The target is small ribosomal subunit protein uS10.

Target sequence: MKDQKIRIRLKAYDYKLLDRSVEEIVETARRTGARIAGPVPLPTEINKYCVNRSPHVDKKSREQFEIRTHKRLIDIIEPTQSTVDALMKLDLSAGVDVEIKA

Starting nanobody, numbered sequentially along the chain: QVQLVESGGGLVQPGGSLRLSCAASGFSYIDQIFLTMGWFRQAPGQGLEAVAAIRLSTGRTYYADSVKGRFTISRDNSKNTLYLQMNSLRAEDTAVYYCAATNRTVGLDVDDYDYWGQGTLVTVSS

In silico complex, binder last:
């Protein structure tokens, strides 16, 4: 086989969308005869922001916002040509960033 | 050695049309599973602005509001080529247009793109 493993990282703000997309990838790989390692949760990325609501209010009215990016890692082991073709046809949710890792 | 080579830029009158091409090479077939390609532009004295993107495997497209209805992004997977059809061109469309790519299912965020072409100049002027 040319490639022994396809490593996929998924990221999303919405962990429910993330886990649905993970499931679609896993089911596709299993249906085509590939083996799966994972899914493995990766450390959540946390970004914090502070904004003022109005110039006429005191410092206590400031808001803090937190954006969490949830991440998963999947390895597809010994993928077949059928596996690759099926993955290409997946139309994953727009809210999920899916990347092939080396 | 991924390479993106743009072509098709030039001088065109307002209201005219132009078709940009981007020849892509160096992507393995595995890398193409989640490959997204797009067009970005930079007008003089301004930063990069997203124009359009397409996920090559599924054909899902994304457009900036400023170009919706006038520009069409498309691909020819048999030639590994990305196109941008630009209609109803305006002076404000004058910019260097860049082809970009990434192995990620993304949209119009410039920071998500890893591979970039050299750019092709489009000038819309009388």

All structures here are computer models, and the effects on binding are predicted from their interfaces rather than measured.

## Design 1: serine 57 to methionine

Ser57, in the binder's CDR2 loop, rests against target Met88 and hydrogen-bonds to its backbone. With methionine here, the complex is likely much looser than with the starting design. The variant has no reliable pose, but methionine lacks the hydroxyl and may be too long for the space.

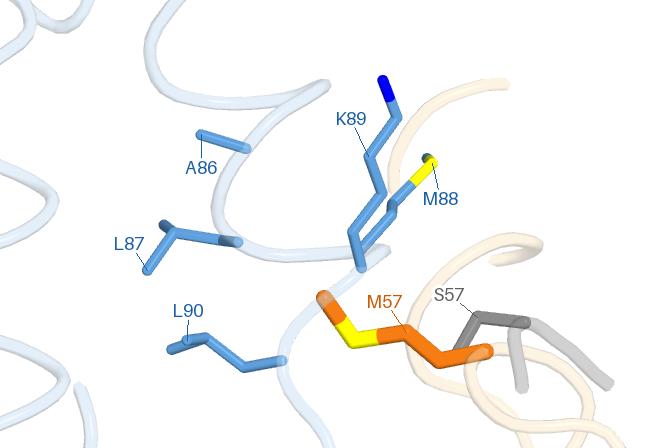
Serine 57 to methionine, overlaid on the earlier pose near target Leu87, Met88 and Lys89, with the old side chain gray, the new one orange and target residues blue. Only one of the repeated predictions is pictured each time, with dashes for its possible hydrogen bonds; the text counts only contacts that most of the models share.

## Design 2: serine 57 to phenylalanine

The same serine beside target Met88 now becomes an aromatic ring. Predicted affinity goes down sharply, and the binding geometry is uncertain. As with methionine, a large hydrophobe probably fits poorly so close to the target's backbone.

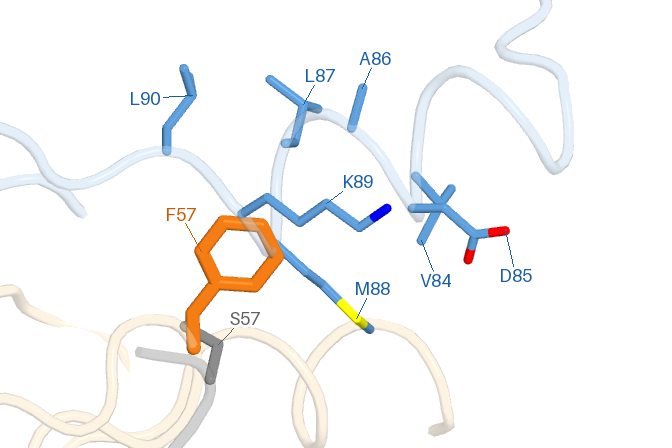
Serine 57 to phenylalanine, overlaid on the earlier pose beside target residues Val84 to Leu90.

## Design 3: isoleucine 30 to leucine, arginine 55 to lysine

Ile30 in CDR1 lies against target Ile6, while Arg55 in CDR2 grazes target Asp91 and Leu92. Relative to the running best, predicted binding deteriorates badly. No dependable pose emerges, and either conservative substitution could be responsible.

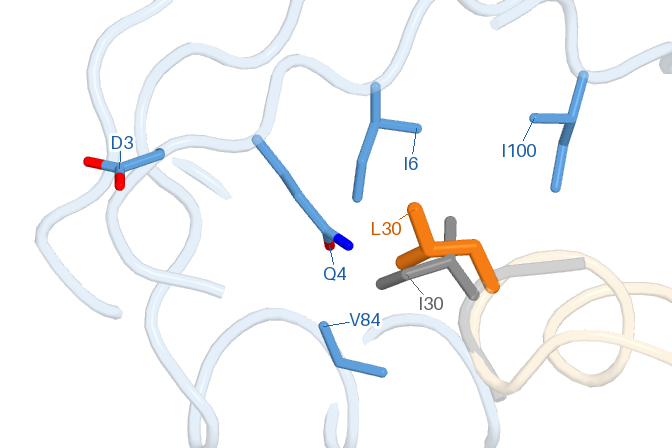
Isoleucine 30 to leucine, with target Gln4, Ile6 and Ile100.

## Design 4: phenylalanine 34 to tyrosine, threonine 105 to leucine

Phe34 in CDR1 nestles among target Ile8, Leu92, Val98 and Ile100. Thr105 in CDR3 hydrogen-bonds to the backbone of target Val96 and Val98. This design is predicted to be a far worse binder, and its placement is unclear. Adding a hydroxyl to a greasy patch could hurt, as could removing one that bonds to the target.

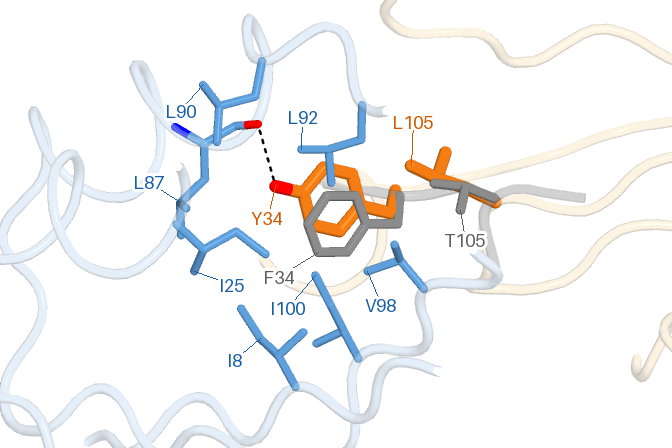
Phenylalanine 34 to tyrosine and threonine 105 to leucine, with target Ile8, Leu92, Val98 and Ile100.

## Design 5: arginine 55 to alanine

This substitution trims binder Arg55, which only brushes target Asp91 and Leu92. The variant is predicted to bind less avidly than the running best. It gives no trustworthy pose, and such light contacts do not readily explain the loss.

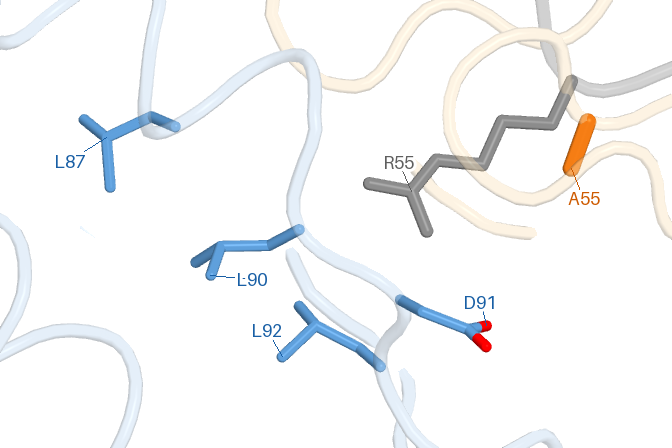
Arginine 55 to alanine, with target Leu90, Asp91 and Leu92.

## Design 6: phenylalanine 34 to histidine, arginine 55 to lysine

Binder Phe34 sits in the hydrophobic patch around target Ile8 and Val98, and binder Arg55 lies near target Asp91. With both replaced, predicted affinity falls steeply, leaving the pose unresolved. Histidine may be too polar for the patch, though its effect cannot be separated from the lysine's.

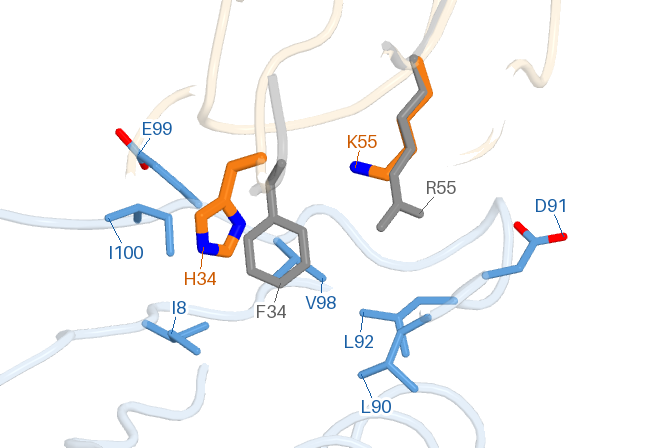
Phenylalanine 34 to histidine and arginine 55 to lysine, overlaid on the earlier pose with target Ile8, Asp91, Leu92 and Val98.

## Design 7: isoleucine 30 to leucine, phenylalanine 34 to tryptophan

Both CDR1 residues cover the target's strands, Ile30 at target Ile6 and Phe34 at target Ile8, Val98 and Ile100. The new complex is expected to be looser than with the running best. Its geometry is uncertain, but since both replacements are hydrophobic, shape probably matters at one or both sites.

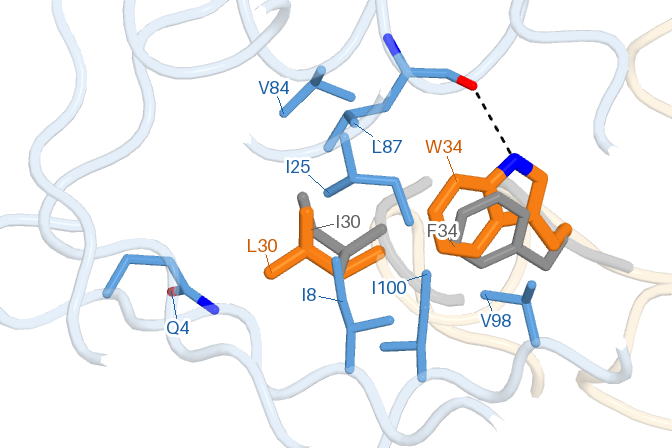
Isoleucine 30 to leucine and phenylalanine 34 to tryptophan, with target Gln4, Ile8, Val98 and Ile100.

## Design 8: arginine 104 to glutamine

Arg104 in CDR3 forms a salt bridge with target Asp97 and leans on target Glu99, but also lies near the target's positive Arg9 and Lys11. With glutamine, predicted affinity goes down a long way. No convincing pose results, though the loss suggests that attraction to the acidic residues outweighs the nearby repulsion.

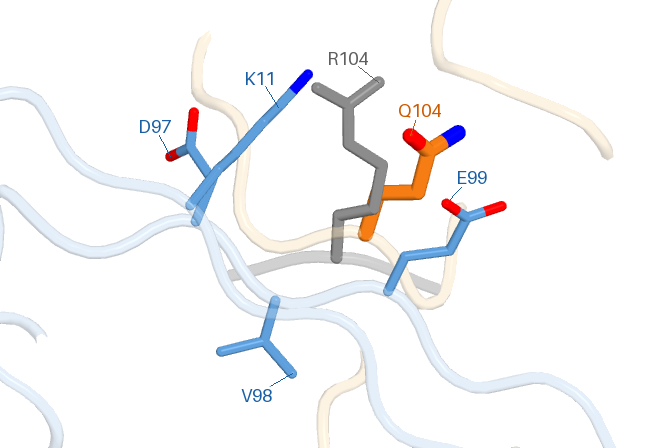
Arginine 104 to glutamine, with target Lys11, Asp97 and Glu99.

## Design 9: threonine 58 to glycine

Thr58 in CDR2 skims the target from Met88 to Asp91, where a helix gives way to a loop. With glycine, predicted binding improves greatly, and this design becomes the running best.

The Gly58 backbone hydrogen-bonds to the backbone of target Met88 and Leu90. Binder Arg55 now bonds to the backbone of target Leu92 and Ser93, and binder Ile30 reaches target Ile100, although binder Phe34 loses target Leu92. Replacing threonine seems to let CDR2 settle into a better hydrogen-bonding arrangement.

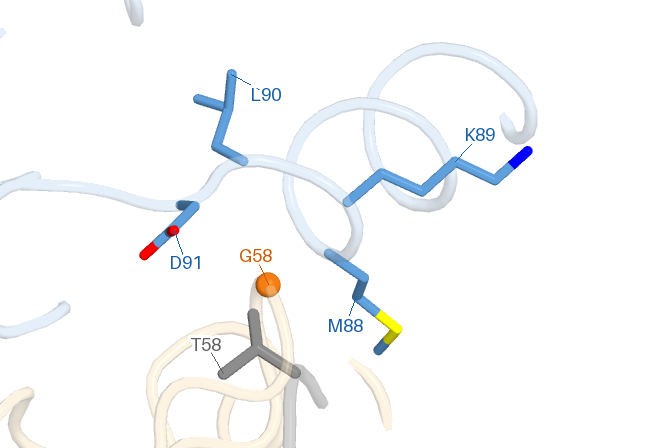
Threonine 58 to glycine, with target Met88, Lys89, Leu90 and Asp91.

## Design 10: tyrosine 29 to isoleucine, arginine 60 to leucine

In the running best, Tyr29 in CDR1 touches target Met1, Gln81, Val84 and Met88 and hydrogen-bonds to target Gln81 and Asp85. Arg60 in CDR2 forms a salt bridge with target Asp91 and touches target Ala94. The prediction is a worse binder.

Binder Ile29 scarcely reaches target Val84, and binder Leu60 keeps only target Ala94. Gains elsewhere, including binder Phe34 returning to target Leu92, apparently cannot repay the lost packing and polar bonds.

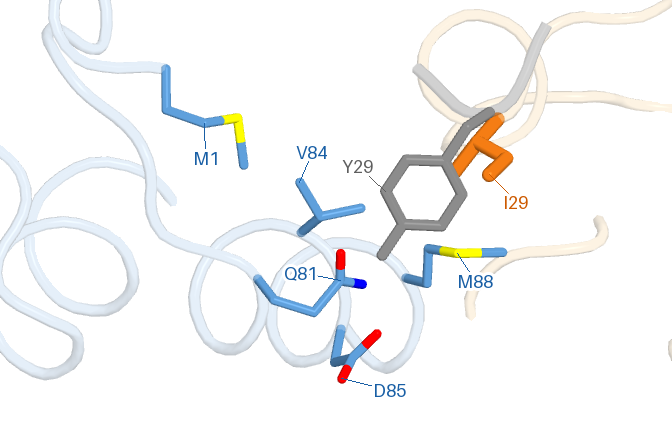
Tyrosine 29 to isoleucine, with target Gln81, Val84, Asp85 and Met88.

## Design 11: isoleucine 33 to histidine, arginine 60 to lysine

Ile33 in CDR1 tucks among target Val84, Leu87, Met88 and Ile100, while binder Arg60 pairs with target Asp91. The variant is expected to bind far less avidly than the running best and cannot be placed reliably. Lysine keeps the charge, so polar histidine in a hydrophobic site is a plausible cause, but neither substitution is tested alone.

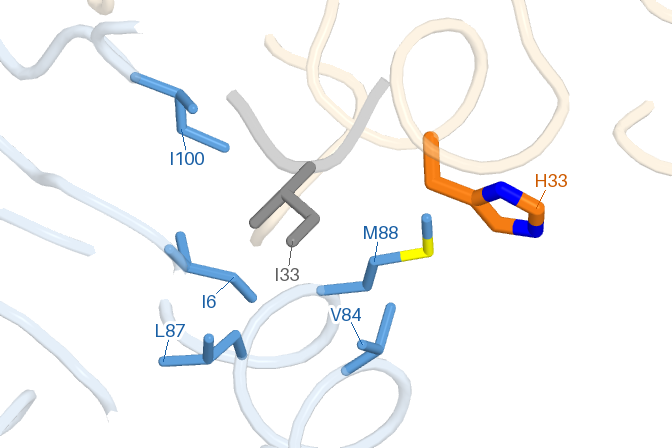
Isoleucine 33 to histidine, overlaid on the earlier pose with target Val84, Leu87, Met88 and Ile100.

## Design 12: serine 28 to threonine

Ser28 in CDR1 makes no lasting contact with the target. For the threonine variant, predicted affinity stays about level. Threonine does not engage the target either, which probably explains the result, and serine is kept.

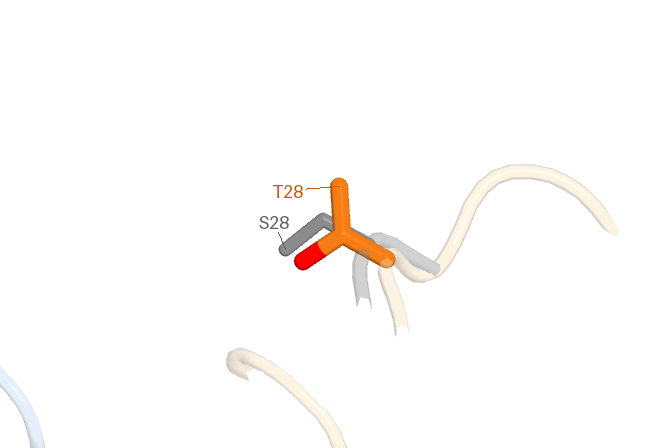
Serine 28 to threonine, with no target residue near enough to draw.

## Design 13: serine 57 to arginine, arginine 60 to tryptophan

Binder Ser57 sits against target Met88, and binder Arg60 meets target Asp91 and Ala94. The modelled complex is much looser than with the running best and has no well-defined pose. Crowding at position 57, the lost salt bridge at 60, or both could be responsible.

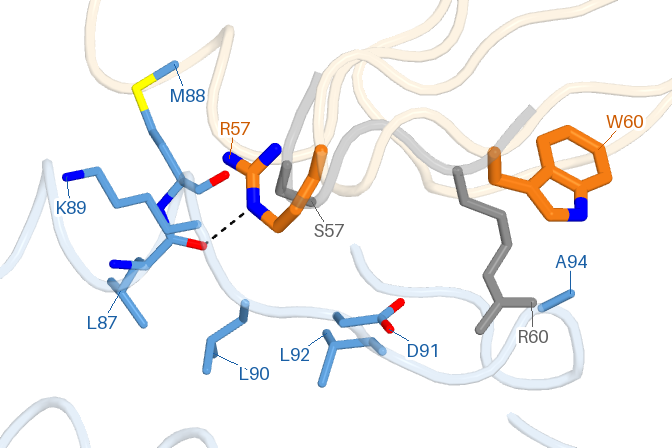
Serine 57 to arginine and arginine 60 to tryptophan, with target Met88, Asp91 and Ala94.

## Design 14: glutamine 32 to arginine

Gln32 in CDR1 makes glancing contact with target Met88. With arginine, predicted affinity holds roughly steady, so the running best stands. The new side chain is just as peripheral, probably why it matters little. Binder Ile30 picks up target Met1, while binder Arg55 loses its bond to target Leu92.

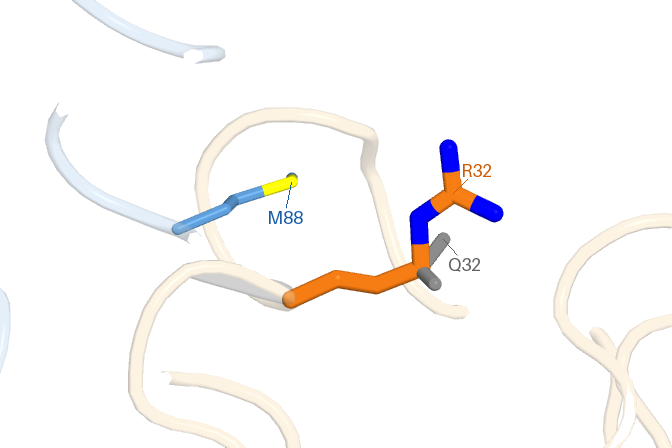
Glutamine 32 to arginine, with target Met88.

## Design 15: arginine 60 to aspartate

This substitution reverses the charge of binder Arg60, the salt-bridge partner of target Asp91. Relative to the running best, predicted binding deteriorates. The new aspartate lies close to the target's, so repulsion probably replaces attraction. Binder Arg55 also loses its bond to target Leu92.

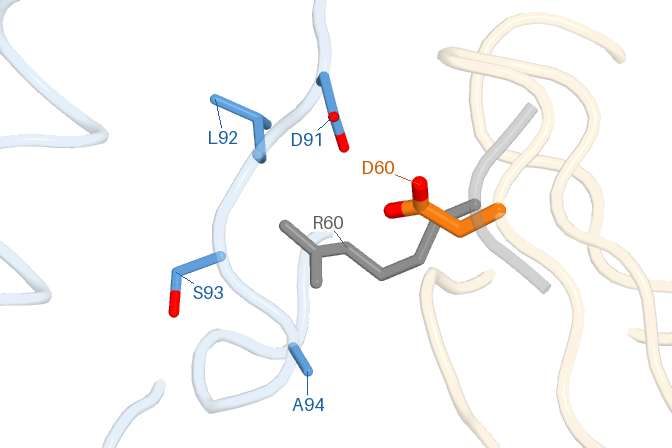
Arginine 60 to aspartate, with target Asp91, Leu92 and Ala94.

## Design 16: glutamine 32 to arginine, glycine 58 to isoleucine

Binder Gln32 brushes target Met88, and binder Gly58 bonds backbone to backbone with target Met88 and Leu90. This design is predicted to be a better binder, and both substitutions join the running best.

Binder Ile58 trades those bonds for packing against target Lys89 and Asp91. Its neighbours take over: binder Arg55 shifts from the backbone of target Leu92 and Ser93 to that of Met88 and Leu90, and binder Ser57 bonds to the target's Met88 backbone. Binder Ile30 loses target Ile100.

Since arginine 32 alone makes little difference, isoleucine probably drives the gain, although the two may cooperate. Threonine's drawback at position 58 is therefore unlikely to be simple bulk.

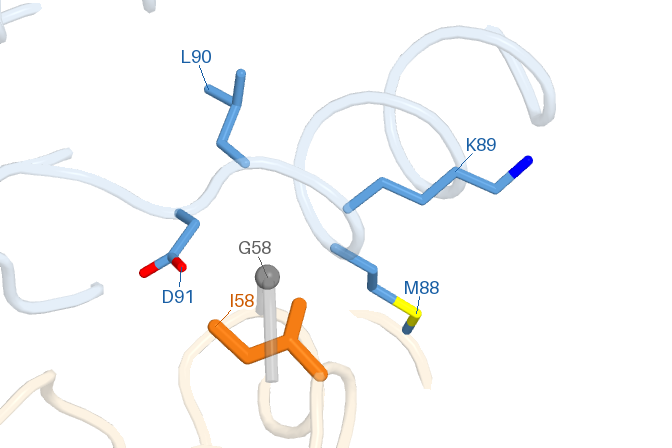
Glycine 58 to isoleucine, with target Met88, Lys89, Leu90 and Asp91.

## What this target wants

Design 16 is the best overall, differing from the start by glutamine 32 to arginine and threonine 58 to isoleucine. It is predicted to bind far better than the start, with moderate confidence in its interface.

Final sequence: QVQLVESGGGLVQPGGSLRLSCAASGFSYIDRIFLTMGWFRQAPGQGLEAVAAIRLSIGRTYYADSVKGRFTISRDNSKNTLYLQMNSLRAEDTAVYYCAATNRTVGLDVDDYDYWGQGTLVTVSS

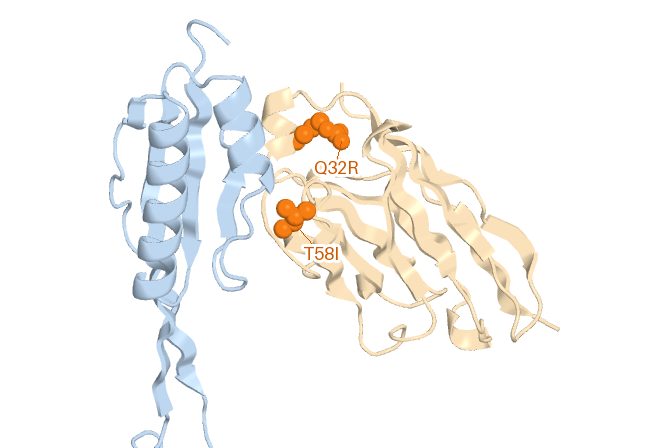
The final complex, with the target pale blue, the binder pale orange and the substituted side chains, Arg32 and Ile58, as orange spheres.

The predictions favor a hydrophobic CDR1, with Ile30, Ile33 and Phe34 covering the target's helix and strands and Tyr29 bonding to target Asp85. In CDR3, Asn103 and Thr105 hydrogen-bond along the target backbone between Val96 and Ile100. Arginine is favored at binder position 104 for target Asp97 and Glu99, at 60 for target Asp91, and at 55 for the target backbone.

The predicted gains center on binder position 58, where glycine allows backbone bonding and isoleucine offers packing, while positions 28 and 32 tolerate the substitutions tried. The models argue against bulk at 57, trimming 55 and removing the positive charge at 60 or 104. Less directly, paired substitutions caution against reshaping the CDR1 hydrophobes or making them more polar.